Q: The target is a DUF4115 domain-containing protein from Geomicrobium sp. JCM 19039, with this sequence: MAIRSSTNEDNEETSSASLEFVEVTDNNQSIFTVTGDTIEIDLEFDGESYIDFRTERFGDPIEAGGVLSSDESFEFDEDAITINVGNIFGVDITVNGEELEYPVDVHHHYITIERE

The binder is a nanobody that starts as: EVQLVESGGGLVQPGGSLRLSCAASGRISSIDMMGWYRQAPGKGRELVAGIDDSGIDTGYADSVKGRFTISRDNAKNTLYLQMNSLRPEDTAVYYCAFEVFDDSTSYGAPYDYWGQGTLVTVSS

In silico complex, binder last:
Amino acid sequence: MAIRSSTNEDNEETSSASLEFVEVTDNNQSIFTVTGDTIEIDLEFDGESYIDFRTERFGDPIEAGGVLSSDESFEFDEDAITINVGNIFGVDITVNGEELEYPVDVHHHYITIERE
Amino acid sequence: EVQLVESGGGLVQPGGSLRLSCAASGRISSIDMMGWYRQAPGKGRELVAGIDDSGIDTGYADSVKGRFTISRDNAKNTLYLQMNSLRPEDTAVYYCAFEVFDDSTSYGAPYDYWGQGTLVTVSS
Repeated sequence: MAIRSSTNEDNEETSSASLEFVEVTDNNQSIFTVTGDTIEIDLEFDGESYIDFRTERFGDPIEAGGVLSSDESFEFDEDAITINVGNIFGVDITVNGEELEYPVDVHHHYITIERE
Repeated sequence: EVQLVESGGGLVQPGGSLRLSCAASGRISSIDMMGWYRQAPGKGRELVAGIDDSGIDTGYADSVKGRFTISRDNAKNTLYLQMNSLRPEDTAVYYCAFEVFDDSTSYGAPYDYWGQGTLVTVSS
């Protein structure tokens, strides 16, 4: 009986959900890809920001659509979702458990998450 | 203060064409997107076509896709809607709108500026 390992558990590192920056577009939008079955968005506020979620830029949001200041989570079955963030400095975004690092320092920005 | 003025509406036969223009005046900053909306008698206002500030993204209502084209000039002061193959169902007052985000607030909420509207009537 050779017992070697310490307390086992799923050391499954959360990097199996891979959030990757792709580019900043010319139309005030950053594109990321993520792995997973759905797109889970966790908002963590240090201030306040207008927030909406949409699948089409020209049309009604599919979720939210107002100024938020309390932590909140959303889940989307769509292959891609766009987050309209009125103030990127007032809110932190986590996508499928991975913290999103804003690639810009502008106040208002669109964040598009595409599921691979 | 931004002021939007539409022009180019009128009476046209089915199958005809019209080109709407929207002239923007005043100081314009932080434009996010521009669009054409319409409101038929007794109905709500609906999006017809949109274009972002860069001109890269456009969108159209299904009912006009393939017949209408949104565009803007290089100076970004004028928005256009080319309307072809017009149908009686296109009869409405057409409004242009600019959506901006004002960085002066801590949360960046959108504002909408609207024009006065221009009437398009499609009838034989």

Where do the two meet?

A: On target strand residues Ser49, Tyr50, Val67 and Tyr110, and on loops carrying Asp26, Asn27, Glu48, Arg57 to Gly59, Gly86, Asn87, His107 and His108. Numbering is sequential along each chain and follows no antibody scheme. All structures and outcomes here are computed predictions, untested by experiment.

In the binder's CDR1, Asp32 forms a salt bridge with target Arg57, as does Asp57 in CDR2. Binder Met33, Leu47 and Asp57 gather around target Phe58. In CDR3, Phe101 rests against target His108, while binder Tyr107 makes a backbone-to-backbone hydrogen bond with target Tyr50.

Q: Is binding diminished in the Phe101Ile/Asp103Thr/Gly108Asn mutant?

A: No, it is predicted to be about the same, so the starting design remains the running best. Within CDR3, Ile101 keeps the contact with target His108, Thr103 makes no lasting contact, and Asn108 hydrogen-bonds to the backbone of target Gly86. Binder Ser106 loses its bond to target Asn87, so gains and losses may cancel.

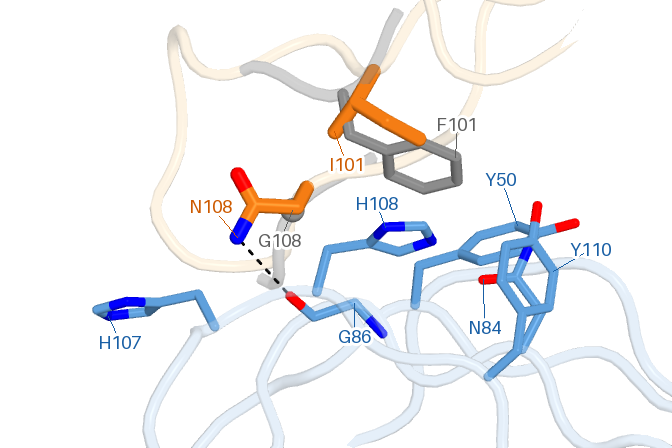
Gly108Asn and Phe101Ile, with old side chains gray, new ones orange, and target residues including Gly86 and His108 blue. Throughout, dashed lines are the polar contacts of just the one model drawn; the text counts only contacts that most of the models share.

Q: Is the Met33Ala mutant a stronger binder?

A: Yes, it is modelled as stronger and becomes the running best. Methionine in CDR1 lies against target Phe58, whereas alanine only grazes it and target Arg57. Binder Asp57 now settles against that arginine, suggesting that removing bulk lets neighbours fit better.

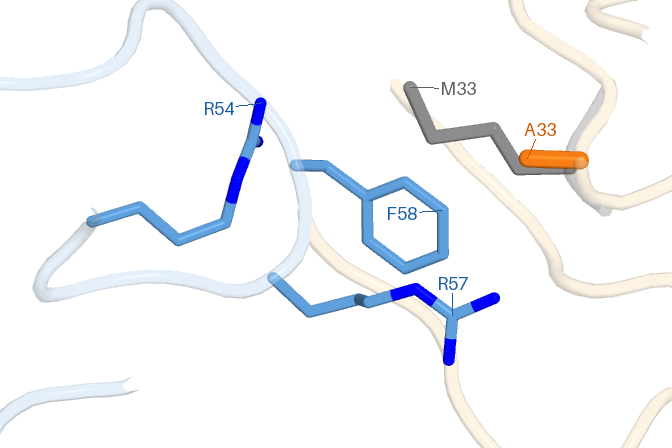
Met33Ala beside target Arg54, Arg57 and Phe58.

Q: Does adding Ile56Ser make a weaker or stronger partner for the target?

A: Weaker, the predictions suggest. Isoleucine in CDR2 leans on target Asp26, which the shorter serine hardly reaches. Binder Asp57 and Phe101 also lose packing against target Arg57 and Asn84, respectively, so the cost may not be purely local.

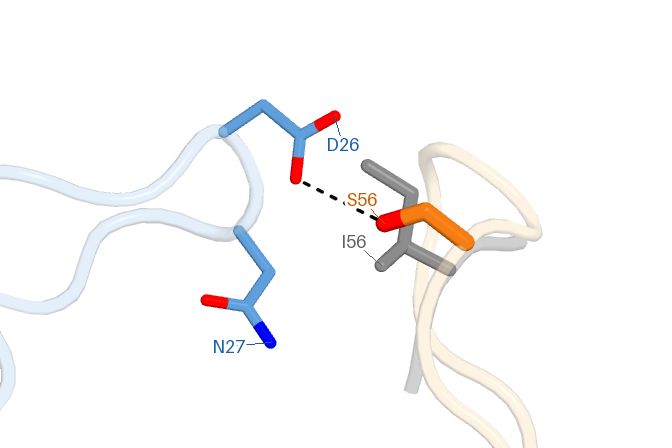
Ile56Ser beside target Asp26 and Asn27.

Q: Is binding diminished with Gly108Asn on its own?

A: Yes, predicted binding is diminished. Glycine only brushes target Tyr50 and Gly86, while asparagine hydrogen-bonds to the latter's backbone. Packing on target Arg57 and Asn84 is lost elsewhere, which may outweigh the new bond.

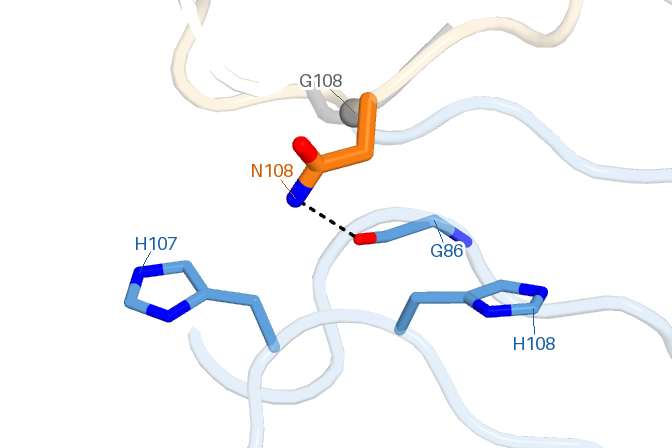
Gly108Asn beside target Gly86, His107 and His108.

Q: Is the Gly50Met/Asp52Thr/Pro110Asp mutant a stronger binder?

A: No, it is computed to be far weaker. Beforehand, binder Gly50 and Asp52 lie at the edge of target Phe58, and binder Pro110 rests on target Tyr50. The mutant has no reliably predicted placement, so its contacts are unknown, and no single substitution can be blamed.

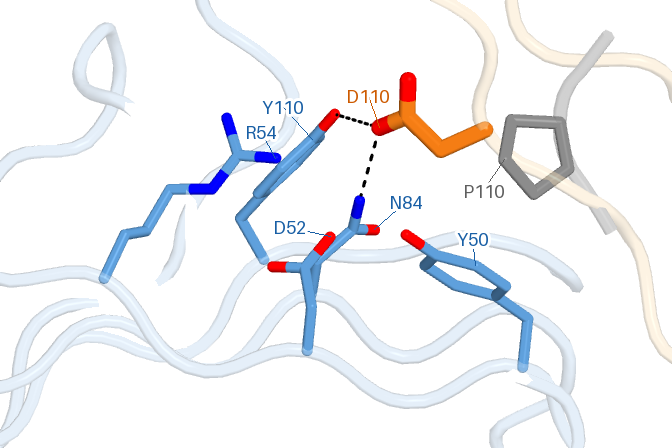
Pro110Asp with target residues including Tyr50, Asp52 and Arg54.

Q: Is the Ser30Asn mutant a weaker or stronger partner?

A: Weaker, according to the model. Neither side chain at this CDR1 position holds on to the target. Nearby binder Asp32 loses a backbone hydrogen bond with target Arg57, so the effect may be indirect.

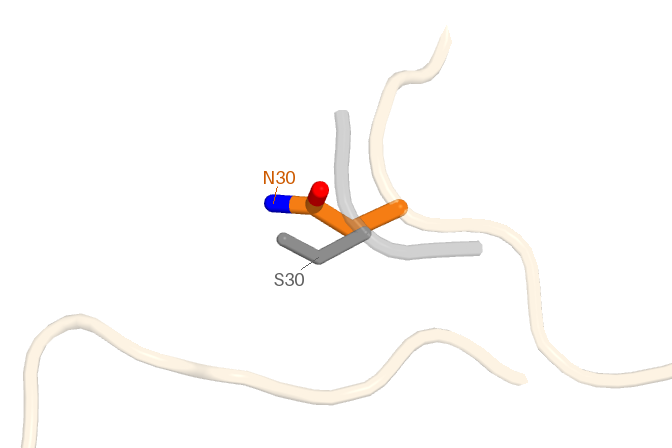
Ser30Asn, with no target residue close enough to be drawn.

Q: Does Ser54Gly diminish binding?

A: Yes, it is expected to. Serine in CDR2 skims target Asp26 and Asn27, and glycine gives up even that. Glycine may also loosen the loop, though the contacts cannot establish this.

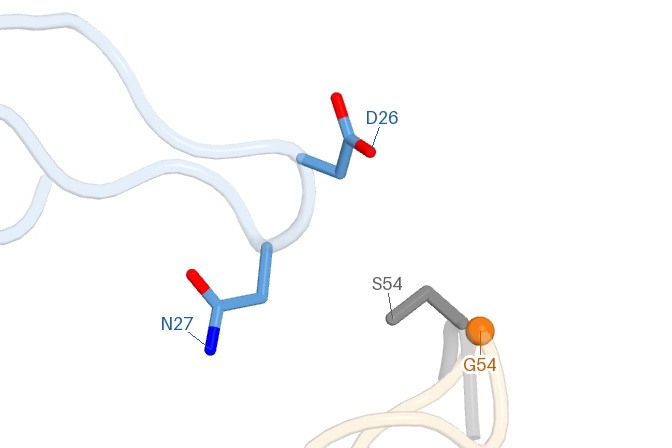
Ser54Gly near target Asp26 and Asn27.

Q: Is the Gly108His mutant a stronger binder?

A: No, it is predicted to be much weaker. Histidine presses against target Gly86 and His107, while binder Phe101 loses contact with target Asn84. This part of CDR3 may be better served by glycine's small size or backbone freedom than by extra contacts.

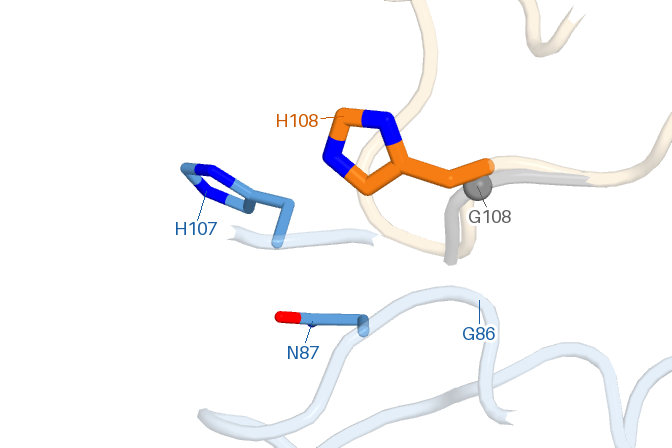
Gly108His beside target Gly86, Asn87 and His107.

Q: Is Gly50Ser/Asp57Ser/Pro110Gly a weaker or stronger partner?

A: Far weaker in the predictions, with no dependable bound arrangement. It removes binder Asp57, which pairs with target Arg57 and hydrogen-bonds to target Asn27, along with the proline ring that meets target Tyr50. Either loss could matter, but the substitutions' effects cannot be separated.

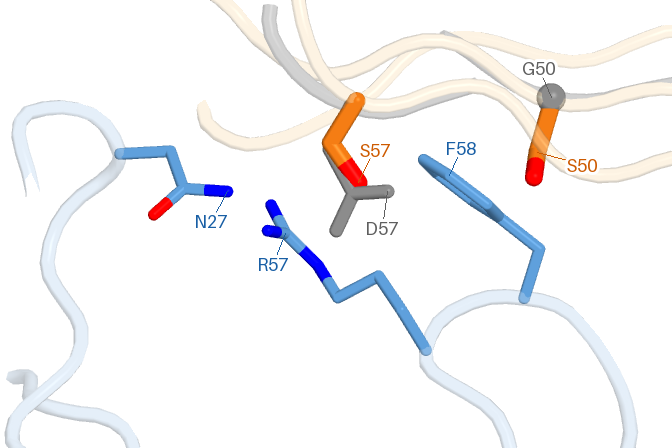
Asp57Ser and Gly50Ser, laid onto the earlier design's pose, near target Asn27, Arg57 and Phe58.

Q: Is binding diminished in the Ser30Asn/Phe101Ile/Asp112Thr mutant?

A: No, modelled binding is enhanced, and all three substitutions join Met33Ala in the running best. Binder Ile101 keeps phenylalanine's contact with target His108 but drops those with target Tyr50 and Asn84. Binder positions 30 and 112 make no steady contact before or after, while Ala33 and Asp52 close in on target Phe58. That snugger fit may help, but the credit belongs to the combination.

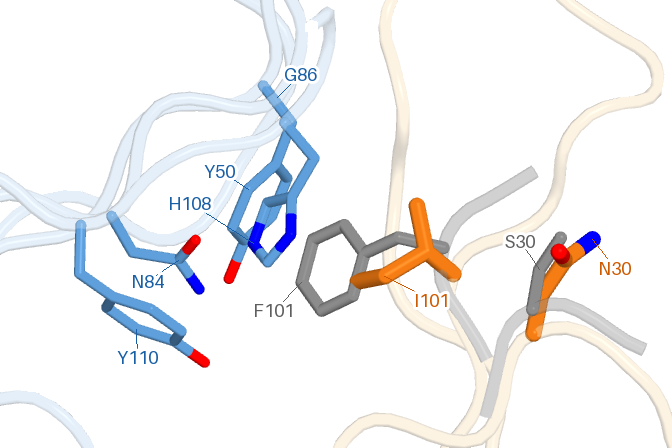
Phe101Ile and Ser30Asn, with target residues including Tyr50, Asn84 and His108.

Q: Is the Gly50Glu/Thr58Ile/Gly108Asn mutant a stronger binder?

A: No, its computed binding is far weaker. Binder Glu50 presses on target Phe58, which glycine only grazes, and binder position 58 stays peripheral. Asn108 again bonds to target Gly86, and binder Asp32 loses its backbone bond with target Arg57. A carboxylate crowded against an aromatic ring could be costly, though it is not tested alone.

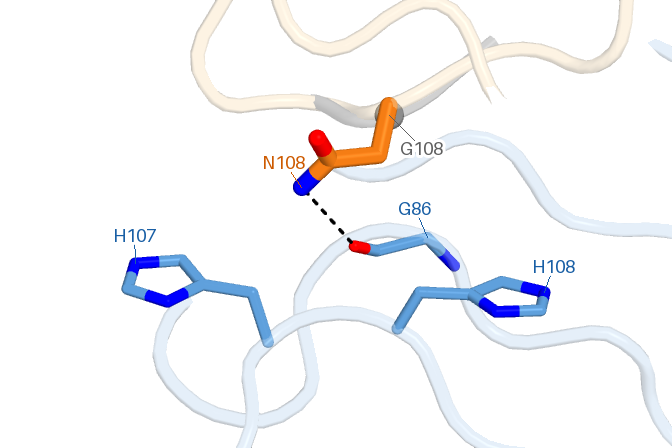
Gly108Asn near target Gly86, His107 and His108.

Q: Is the Asp32Tyr mutant a weaker or stronger partner?

A: Much weaker, by prediction. Aspartate makes a salt bridge and a backbone hydrogen bond with target Arg57, plus a hydrogen bond to target Tyr110. Tyrosine lies against target His108 and Tyr110 but makes none of those bonds. Aromatic packing seems a poor substitute for them.

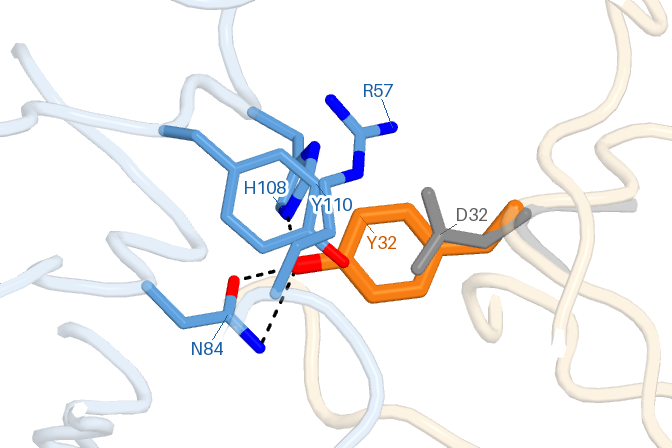
Asp32Tyr among target Arg57, Asn84, His108 and Tyr110.

Q: Is binding diminished in the Ile101Gln mutant?

A: Yes, the modelled drop is large. Both side chains touch target His108, so a polar amide may suit that spot less well than a branched hydrocarbon. Binder Ile56 also loses contact with target Asp26.

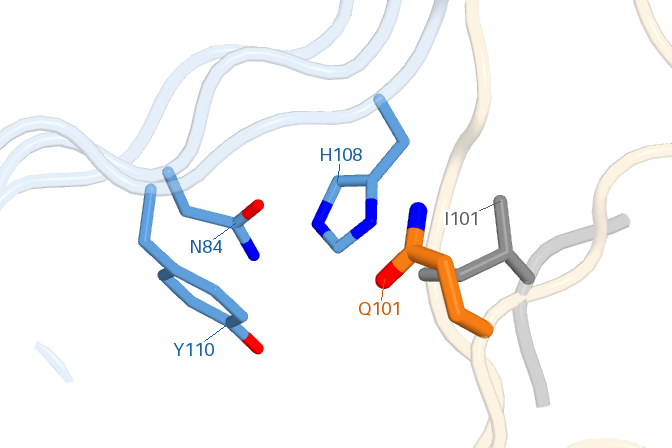
Ile101Gln beside target Asn84, His108 and Tyr110.

Q: Is the Ile101Leu mutant a stronger binder?

A: No, it is predicted to be weaker, though less severely than with glutamine. Leucine still meets target His108, and binder Ile56 again leaves target Asp26. Since leucine is similarly hydrophobic but branches farther from the backbone, shape probably matters too.

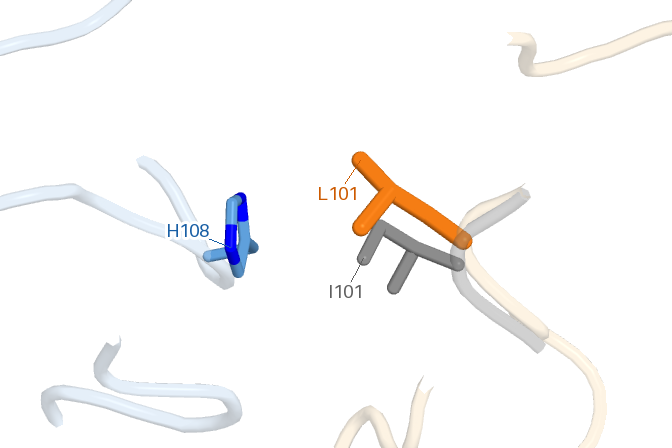
Ile101Leu beside target His108.

Q: Is Ile56Ser/Asp103Thr/Gly108Asn a weaker or stronger partner?

A: Apparently neither in the model, so the running best stands. Binder position 56 trades packing on target Asp26 for a hydrogen bond to target Asn27. In CDR3, Thr103 stays clear of the target and Asn108 bonds to target Gly86, while binder Ser106 loses its backbone bond with target Asn87. These exchanges may balance.

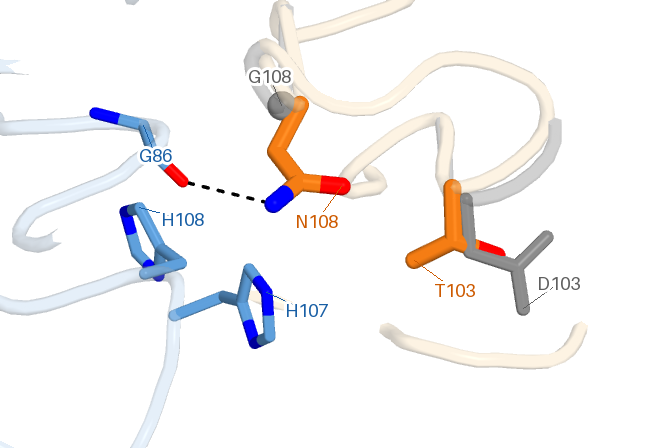
Gly108Asn and Asp103Thr near target Gly86, His107 and His108.

Q: Does Asp32His diminish binding?

A: Yes, predicted binding falls sharply. Histidine keeps the backbone bond with target Arg57 and adds a hydrogen bond to target His108, but loses the salt bridge and the bond to target Tyr110. Tyrosine loses these too, which points to the carboxylate as the important feature.

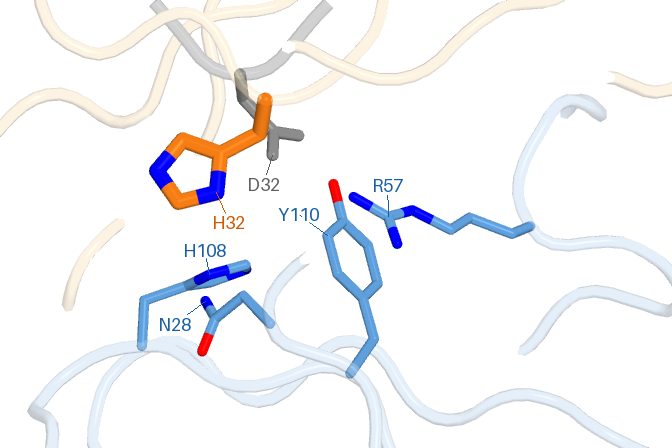
Asp32His among target Asn28, Arg57, His108 and Tyr110.

Q: Is the Ile51Asn/Asp52Glu/Ser106Asn mutant a stronger binder?

A: No, it is expected to be far weaker. Binder Glu52 reaches target Asn27 and Arg57 as well as Phe58. Binder position 51 stays marginal, and Asn106 preserves serine's backbone bonds with target Asn87 and His107. These contacts do not explain the decline.

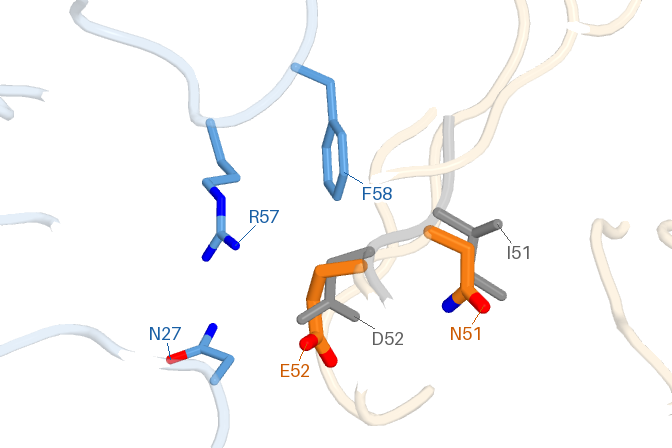
Asp52Glu and Ile51Asn near target Asn27, Arg57 and Phe58.

Q: On the current running best, does Ile56Ser alone make a weaker or stronger partner?

A: Neither, the computation suggests, and isoleucine stays. Serine gives up the packing on target Asp26 and only brushes target Asn27. The same substitution is unfavorable in the earlier design, so its effect seems to depend on the surrounding sequence.

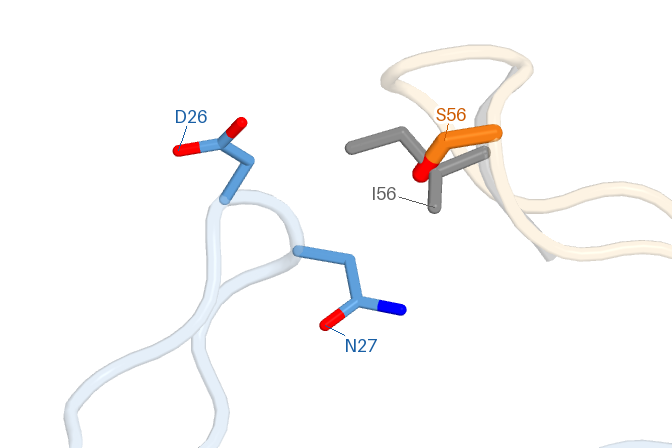
Ile56Ser near target Asp26 and Asn27.

Q: Is binding diminished in the Glu99Val mutant?

A: No, predicted binding is enhanced, making this the running best. Neither residue at this CDR3 position steadily touches the target, so the contacts offer no explanation. Valine might support the base of the loop, but that is conjecture.

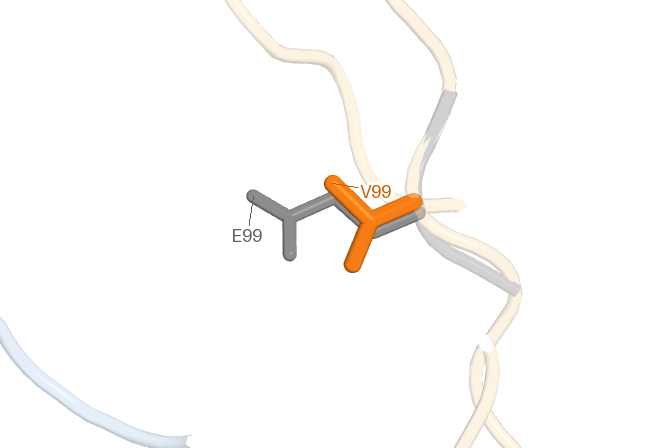
Glu99Val, with no target residue near enough to be shown.

Q: Which design is best overall?

A: The one carrying Ser30Asn/Met33Ala/Glu99Val/Phe101Ile/Asp112Thr, which has a confidently modelled interface and is predicted to bind far better than the start. Its sequence is: EVQLVESGGGLVQPGGSLRLSCAASGRISNIDAMGWYRQAPGKGRELVAGIDDSGIDTGYADSVKGRFTISRDNAKNTLYLQMNSLRPEDTAVYYCAFVVIDDSTSYGAPYTYWGQGTLVTVSS

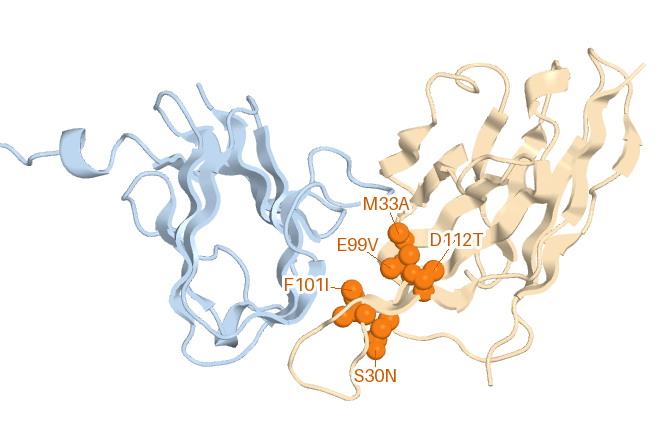
The whole final complex, with the target pale blue, the binder pale orange, and side chains that differ from the start as orange spheres.

Q: What does this target want from a binder?

A: The predictions favor aspartate at binder position 32, engaging target Arg57 and Tyr110, and isoleucine over leucine or glutamine at 101, against target His108. Around target Phe58, they favor a small alanine at binder position 33, alongside Leu47, Asp52 and Asp57. In CDR3, Ser106 and Tyr107 supply backbone hydrogen bonds, while Ala109 and Pro110 cover target Tyr50, though none of these four is varied alone. Away from direct contact, valine is preferred to glutamate at binder position 99.

On the binder, the predictions argue against aromatic rings at 32, histidine at 108 and glycine at 54. They also suggest keeping Gly50, Asp52, Asp57 and Pro110, although that evidence comes only from combined substitutions. An extra hydrogen bond is no guarantee: binder Asn108 makes one in every mutant that carries it, yet none of those is predicted to bind better.